The target is a DUF1697 domain-containing protein from Tenacibaculum.

Target sequence: MKTYIILLRGINVSGKNKLPMVALRKLLETLGFENISTYIQSGNIALSASMAKEEIATTIADGIRNSFAYEVPVFVYSVEEWKDLIQRSPFRDKEEKQQYFTFLSQNITMSEMEGFAKNDTFLIIEDVVYVNVIDGYGNSKLSTLFFENKLNVKATTRNFNTTIKLLELATNINE

Starting nanobody, numbered sequentially along the chain: QVQLQESGGGLVQPGGSLRLSCAASGTIASLSNMGWYRQAPGKERELVASIFRFGLTIYAESVEGRFTISRDNVKNTLYLQMNSLKPEDTAMYYCRDRLTDSWGQGTQVTVSS

A model of the two together, with the target as the first chain:
Amino acid sequence: MKTYIILLRGINVSGKNKLPMVALRKLLETLGFENISTYIQSGNIALSASMAKEEIATTIADGIRNSFAYEVPVFVYSVEEWKDLIQRSPFRDKEEKQQYFTFLSQNITMSEMEGFAKNDTFLIIEDVVYVNVIDGYGNSKLSTLFFENKLNVKATTRNFNTTIKLLELATNINE
Amino acid sequence: QVQLQESGGGLVQPGGSLRLSCAASGTIASLSNMGWYRQAPGKERELVASIFRFGLTIYAESVEGRFTISRDNVKNTLYLQMNSLKPEDTAMYYCRDRLTDSWGQGTQVTVSS
């Protein structure tokens, strides 16, 4: 069994795609996952799985579709991948409240690997857009939808605190 | 309140080493979310290294591979081992308890050829 961090895109947002965390944890147990922990209601999961990493996303997405009739993009990382993406952030020297991570459904090899909007900046490394915002994320043009449209991918964004918390939850799982 | 006192700064030649200490005291000192910061003259204070209660460490790119943050929860002391020092590392170094947003008064590190 290996430990994985799982992100769900767009659940429990503005009264849409309602998915109670008790129901989500039960579904994941039924699908054969173990040591399931969730953090807040936006689809932040740490769990153990014996299936291949590539199968995890499909298994969860199909489970959610079959049980709730939602089409939910699923993002999967190993603990090592998650730790590495945190430690390599180009904005890791900035205040925590300025740092955001936009996770992409695929790696990006386009020529536009960095950019900015007003005082906010971003840099893309593989499947993560690192975003540094000055005046609060809600005021920034560097939103999840902006990157989905710019890069023609699915994406989901988490702040620094949630990203660190997920590593903590995954580290506490005894393997 | 948490009270923080840095020590171990000094003058050192390029390539040398120093070990900074930060003694924490007070009723809620835990060393669970701590960091070292530095400020060079005319520059903004910047993160050097962070350590979290579950063992994650984060280093600024400029010091990665050369500096090591650690803590001793028995002595209630945070450390920064600084190796391969460069003139660019010259700064006042501060420890910070990020849970209480408490800062020490700093210790000067000067790397001079």

All structures and binding outcomes here were predicted from models of the complex, and none were measured.

The first step was R98F in CDR3, which was predicted to impair engagement with the target severely. Binder Arg98 had formed a salt bridge with target Glu96, and the variant could not be placed reliably. A neutral ring cannot pair with a carboxylate, so this parent probably depended on having a positive charge there.

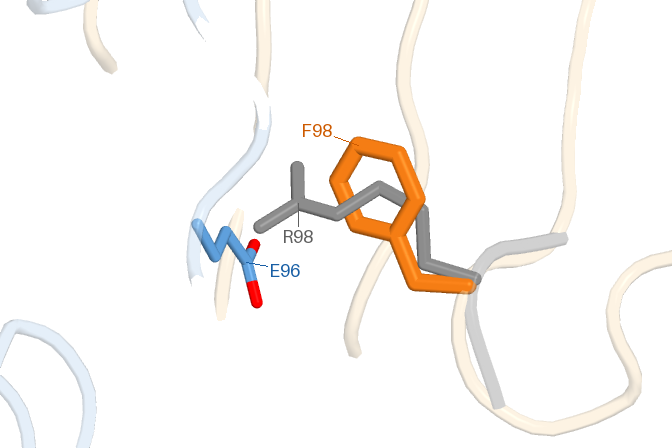
R98F overlaid on the parent's pose near target Glu96, with the old side chain gray, the new one orange and target residues blue. Here and below, any dashes link polar atoms that lie close in one sampled model; a bond that most other predictions lack is treated as absent in the text.

Under L56Q in CDR2, modelled binding was far worse. Leu56 had rested against Lys83, Gln87 and Leu167 on the target's helices, whereas glutamine gave no dependable pose. The polar amide was likely a poor match for a patch built from leucine and the carbon stems of longer side chains.

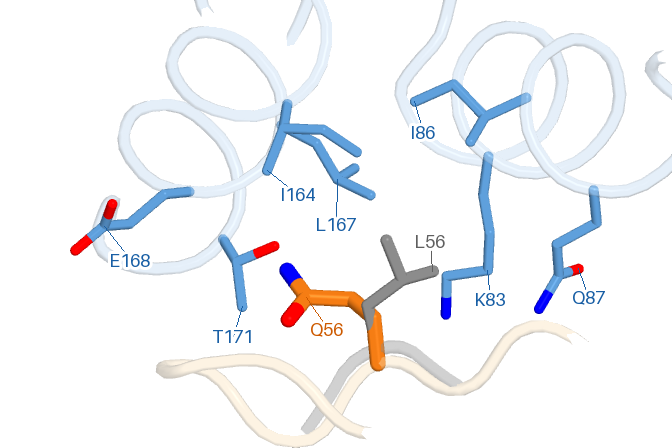
L56Q overlaid on the parent's pose, with target Lys83, Gln87 and Leu167.

Predicted binding with F52I, L56R and R98G together worsened sharply, and no convincing complex emerged. The variant gave up the CDR2 ring that lay against target Phe160 and Ile164, put a charge in place of Leu56 and removed the bridge to target Glu96. Any of these could have been responsible.

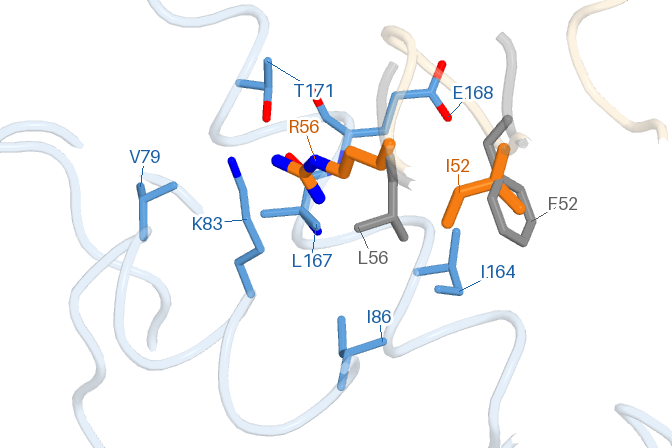
L56R and F52I overlaid on the parent's pose, with target Lys83, Ile86, Ile164 and Leu167.

When the binder took on F54S in CDR2, its computed engagement was enhanced. Phe54 had covered target Ile164, Leu167 and Glu168, while serine touched only Leu167. However, binder Arg53 now reached Glu168, and Leu56 picked up target Ile86. The smaller residue may have let its neighbours settle closer. This variant became the parent.

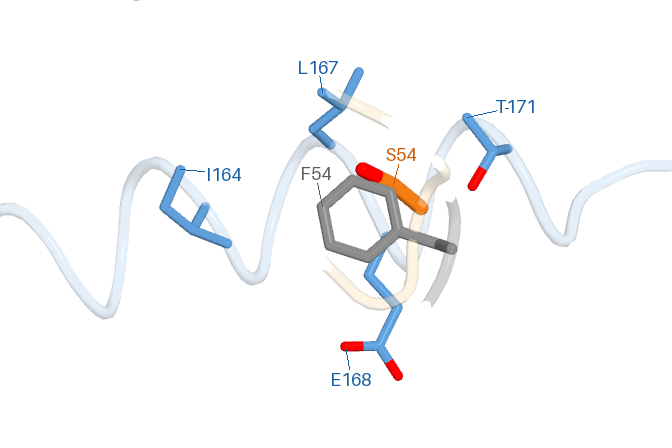
F54S beside target Ile164, Leu167, Glu168 and Thr171.

Under L56V, predicted binding was far worse, with no trustworthy pose. Leu56 had been spanning target Lys83, Ile86, Gln87 and Leu167. Valine is also hydrophobic, but it is shorter and branches near the backbone, which suggests that the site needed reach as well as a nonpolar surface.

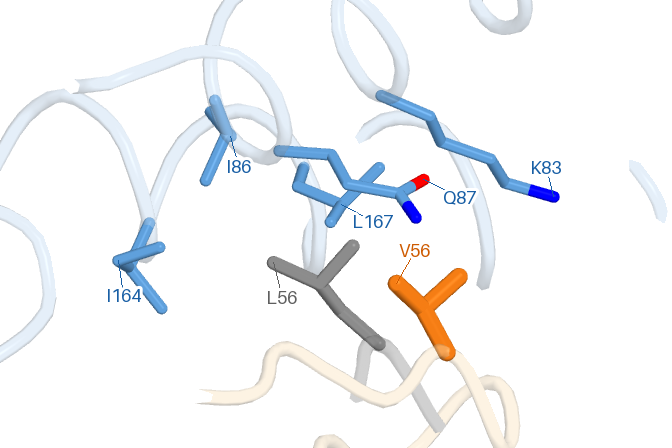
L56V among target Lys83, Ile86, Gln87 and Leu167.

Modelled binding with F52R fell steeply, again leaving the pose uncertain. This time position 52 changed alone, so the loss could be assigned to it. A flexible, charged side chain was presumably a poor replacement for a ring lying on target Phe160 and Ile164.

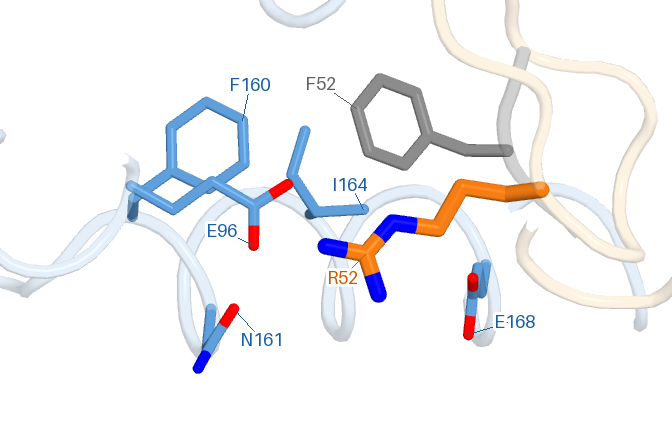
F52R near target Phe160 and Ile164.

With N33R in CDR1, the binder was expected to engage the target better. Asn33 had only grazed target Glu96, but arginine formed a salt bridge with it and a hydrogen bond to target Asn161. Binder Ser54 also gained contact with target Glu168. Arginine's length and charge seemed well suited to this acidic spot, and N33R joined F54S in the parent.

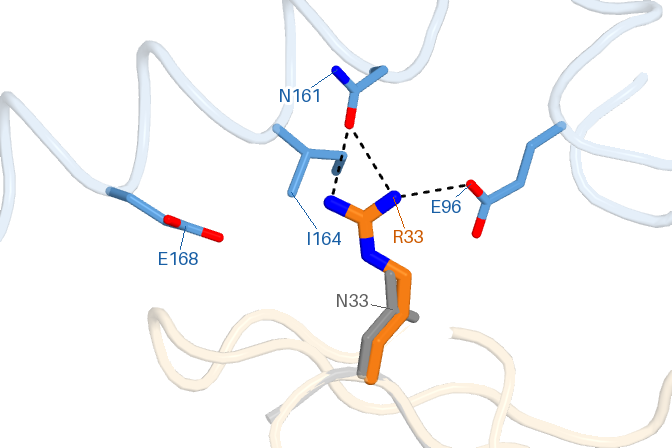
N33R with target Glu96, Asn161, Ile164 and Glu168.

Under R98E, computed binding was much worse. Arg98 had lain against target Glu96 and paired with its charge, whereas glutamate made no lasting contact. The nearby bridge from binder Arg96 to target Glu95 also disappeared. Repulsion from these two target glutamates was the likely cause.

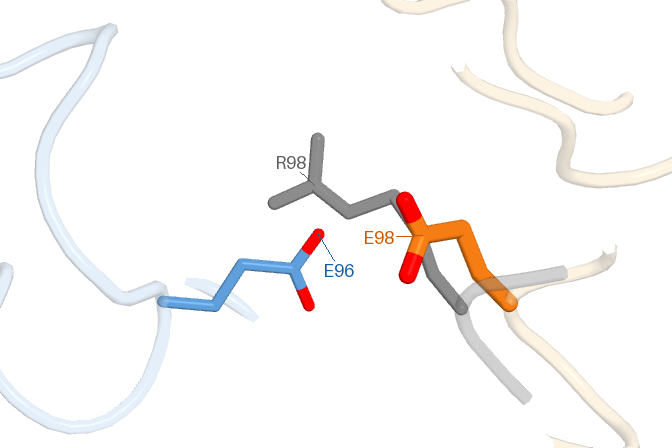
R98E near target Glu96.

Predicted binding with F52L, S54T and T57R, all in CDR2, dropped a long way. Leu52 kept target Ile164 but lost Phe160, which binder Ile58 also released. Thr54 added target Ile173 to its contacts, Arg53 reached target Ile173 and Glu175, and Arg57 retained the backbone hydrogen bond to target Gln87. Uncovering Phe160 may have outweighed the gains, though the substitutions were not separated.

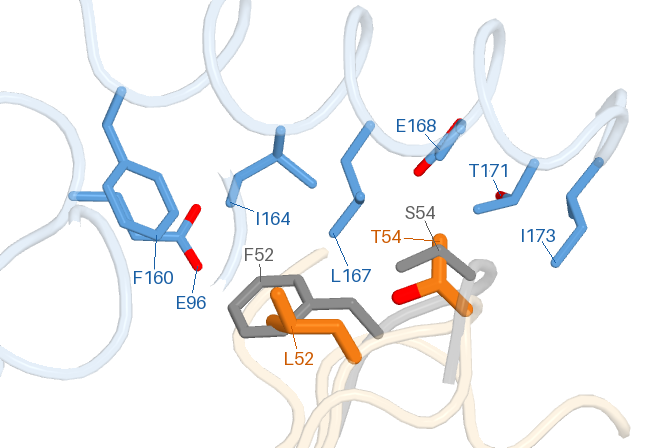
S54T and F52L with target Phe160, Ile164, Leu167, Glu168 and Ile173.

When the binder took on R33N, S54F and R98K, its modelled engagement was impaired. Lys98 still bridged to target Glu96, and Phe54 regained target Ile164. But Asn33 held neither Glu96 nor Asn161, Arg53 lost its packing and salt bridge with target Glu168, and Leu56 left target Ile86. Both earlier gains had been reversed, so the decline said little about lysine itself.

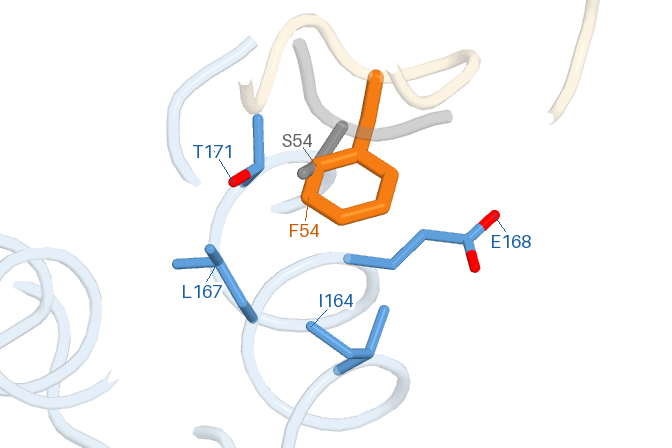
S54F beside target Ile164, Leu167, Glu168 and Thr171.

Under S32R, S54F and R98F, predicted binding was better. Ser32 in CDR1 had made no stable contact, but Arg32 formed a salt bridge with target Glu96, which Phe98 now merely brushed. Phe54 again covered target Ile164, Leu167 and Glu168, while Arg33 lost its bond to target Asn161 and Arg53 let go of Glu168.

R98F had been very damaging in the first step. A plausible difference was that Arg32 and Arg33 now supplied the charge for Glu96, although no single substitution could take the credit. All three were carried into the new parent.

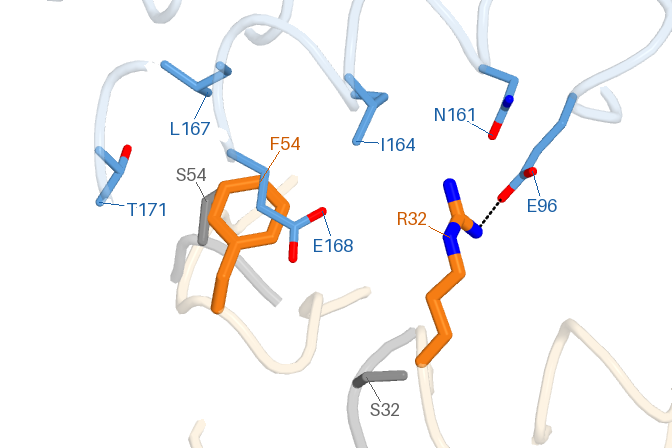
S54F and S32R with target Glu96, Ile164, Leu167 and Glu168.

Computed binding with R32A, F52Y and F98K worsened greatly. Lys98 bridged to target Glu96, and Tyr52 hydrogen-bonded to it while staying on Phe160 and Ile164. Yet both CDR1 salt bridges were gone. Arg33 instead contacted target Asn161 and Ile164, close to the like charge of Lys165, and binder Phe54 lost Ile164 and Leu167. The new polar contacts apparently could not compensate.

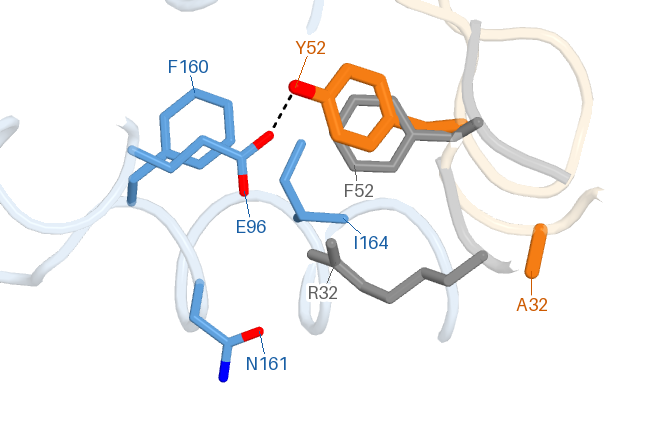
F52Y and R32A with target Glu96, Phe160, Asn161 and Ile164.

With R32Y, F52L and F98S, the binder's engagement was predicted to be badly impaired, and its position on the target was unresolved. Tyrosine could not reproduce Arg32's charge pairing with target Glu96, and leucine offered less surface to target Phe160. Phe98 had contributed little contact, so the first two seemed the likelier causes.

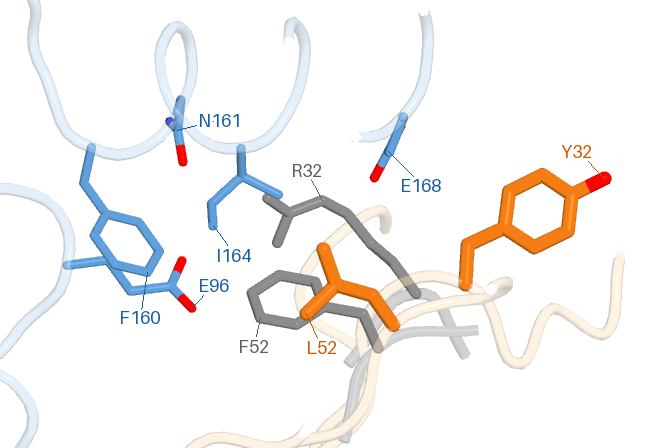
F52L and R32Y near target Glu96, Phe160 and Ile164.

Under R33L, F52H and R96K, modelled binding was far worse and no reliable pose was found. Leucine removed a charge partner for target Glu96, histidine put a more polar ring by target Phe160 and Ile164, and lysine shortened the CDR3 residue that bridged to target Glu95. Their individual costs could not be told apart.

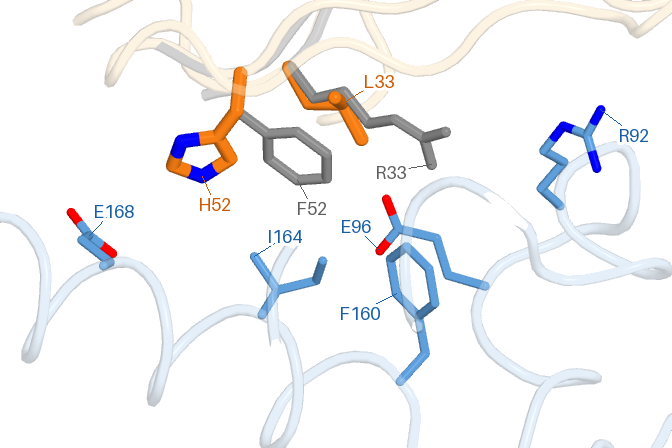
F52H and R33L overlaid on the parent's pose, with target Glu96, Phe160 and Ile164.

Predicted binding with T57Y declined heavily, even though the backbone hydrogen bond to target Gln87 survived. Binder Leu56 gained target Ile86, and framework Glu64 paired with target Arg92. Meanwhile, binder Arg32 and Arg96 lost their bridges to target Glu96 and Glu95, respectively. The bulkier side chain may have shifted the binder, but the local contacts did not explain how.

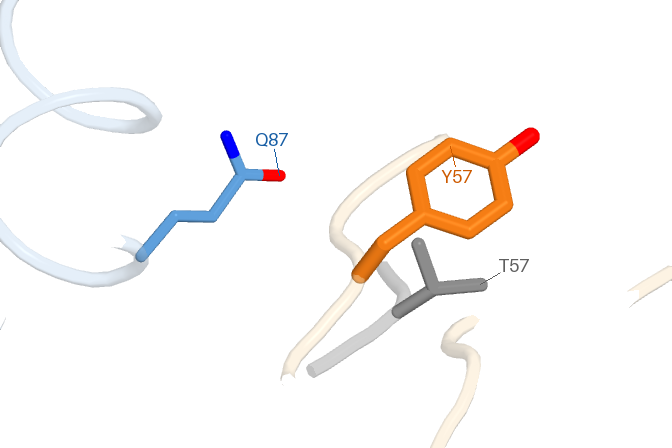
T57Y beside target Gln87.

When the binder took on L56F, its computed engagement was roughly preserved. Phenylalanine kept target Lys83 and Leu167 and traded Gln87 for Ile86 and Ile164, while binder Phe54 reached target Thr171. This fitted a preference for a large hydrophobic residue at position 56. With no clear advantage, the parent kept leucine.

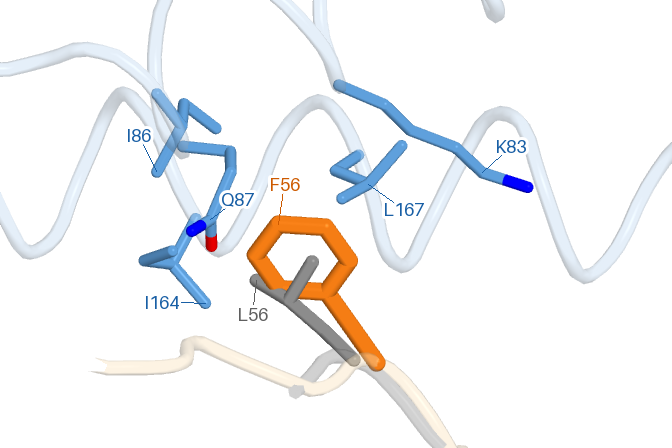
L56F among target Lys83, Ile86, Gln87, Ile164 and Leu167.

Under R96E, predicted binding was far worse, and the complex could not be modelled with confidence. Binder Arg96 had paired with target Glu95, so reversing its charge probably turned an attraction into a repulsion.

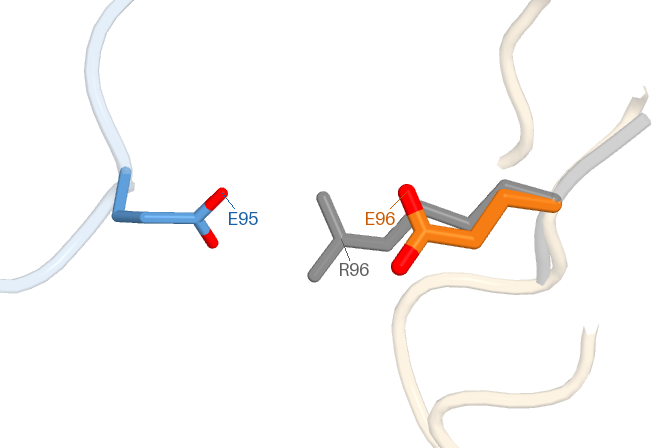
R96E overlaid on the parent's pose near target Glu95.

The best design overall came from the S32R, S54F and R98F step. Since position 54 had returned to phenylalanine, it differed from the start only by S32R, N33R and R98F. It was predicted to bind far better than the starting nanobody, with a confidently modelled interface.

Final sequence: QVQLQESGGGLVQPGGSLRLSCAASGTIASLRRMGWYRQAPGKERELVASIFRFGLTIYAESVEGRFTISRDNVKNTLYLQMNSLKPEDTAMYYCRDFLTDSWGQGTQVTVSS

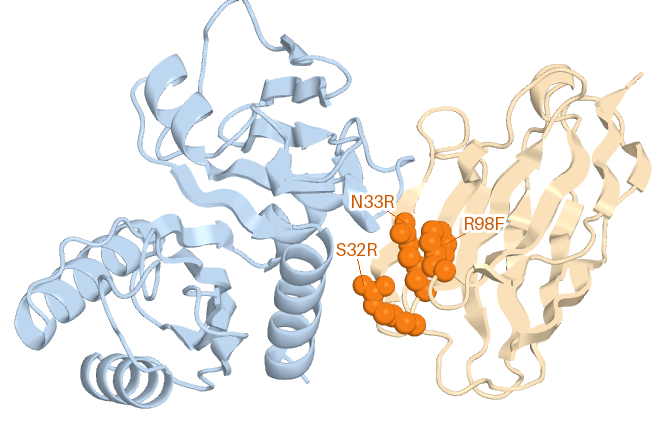
The final complex, with the target pale blue, the binder pale orange and side chains that differ from the start shown as orange spheres.

For this target, the predictions favor positive charge facing the loop residue Glu95 and the adjoining helical residue Glu96. Binder Arg96 served the former, and Arg32 and Arg33 served the latter. Arg98 appeared dispensable only in a design that had both CDR1 arginines.

On the target's helices, they favor phenylalanine at binder position 52 against Phe160 and Ile164, and leucine or phenylalanine at 56 against Lys83 and Leu167. Position 54 was more forgiving, with serine and phenylalanine each appearing in an improved design. Binder Leu47 against target Asp93, Ile58 against Arg92, and backbone hydrogen bonds from Thr57 to Gln87 and Tyr59 to Arg92 completed the interface.

The predictions argue against acidic residues at binder positions 96 and 98, short or polar side chains at 56, and bulky ones at 57. They also favor leaving Phe52 alone, since every variant that changed it fared far worse, although only arginine was tested there by itself.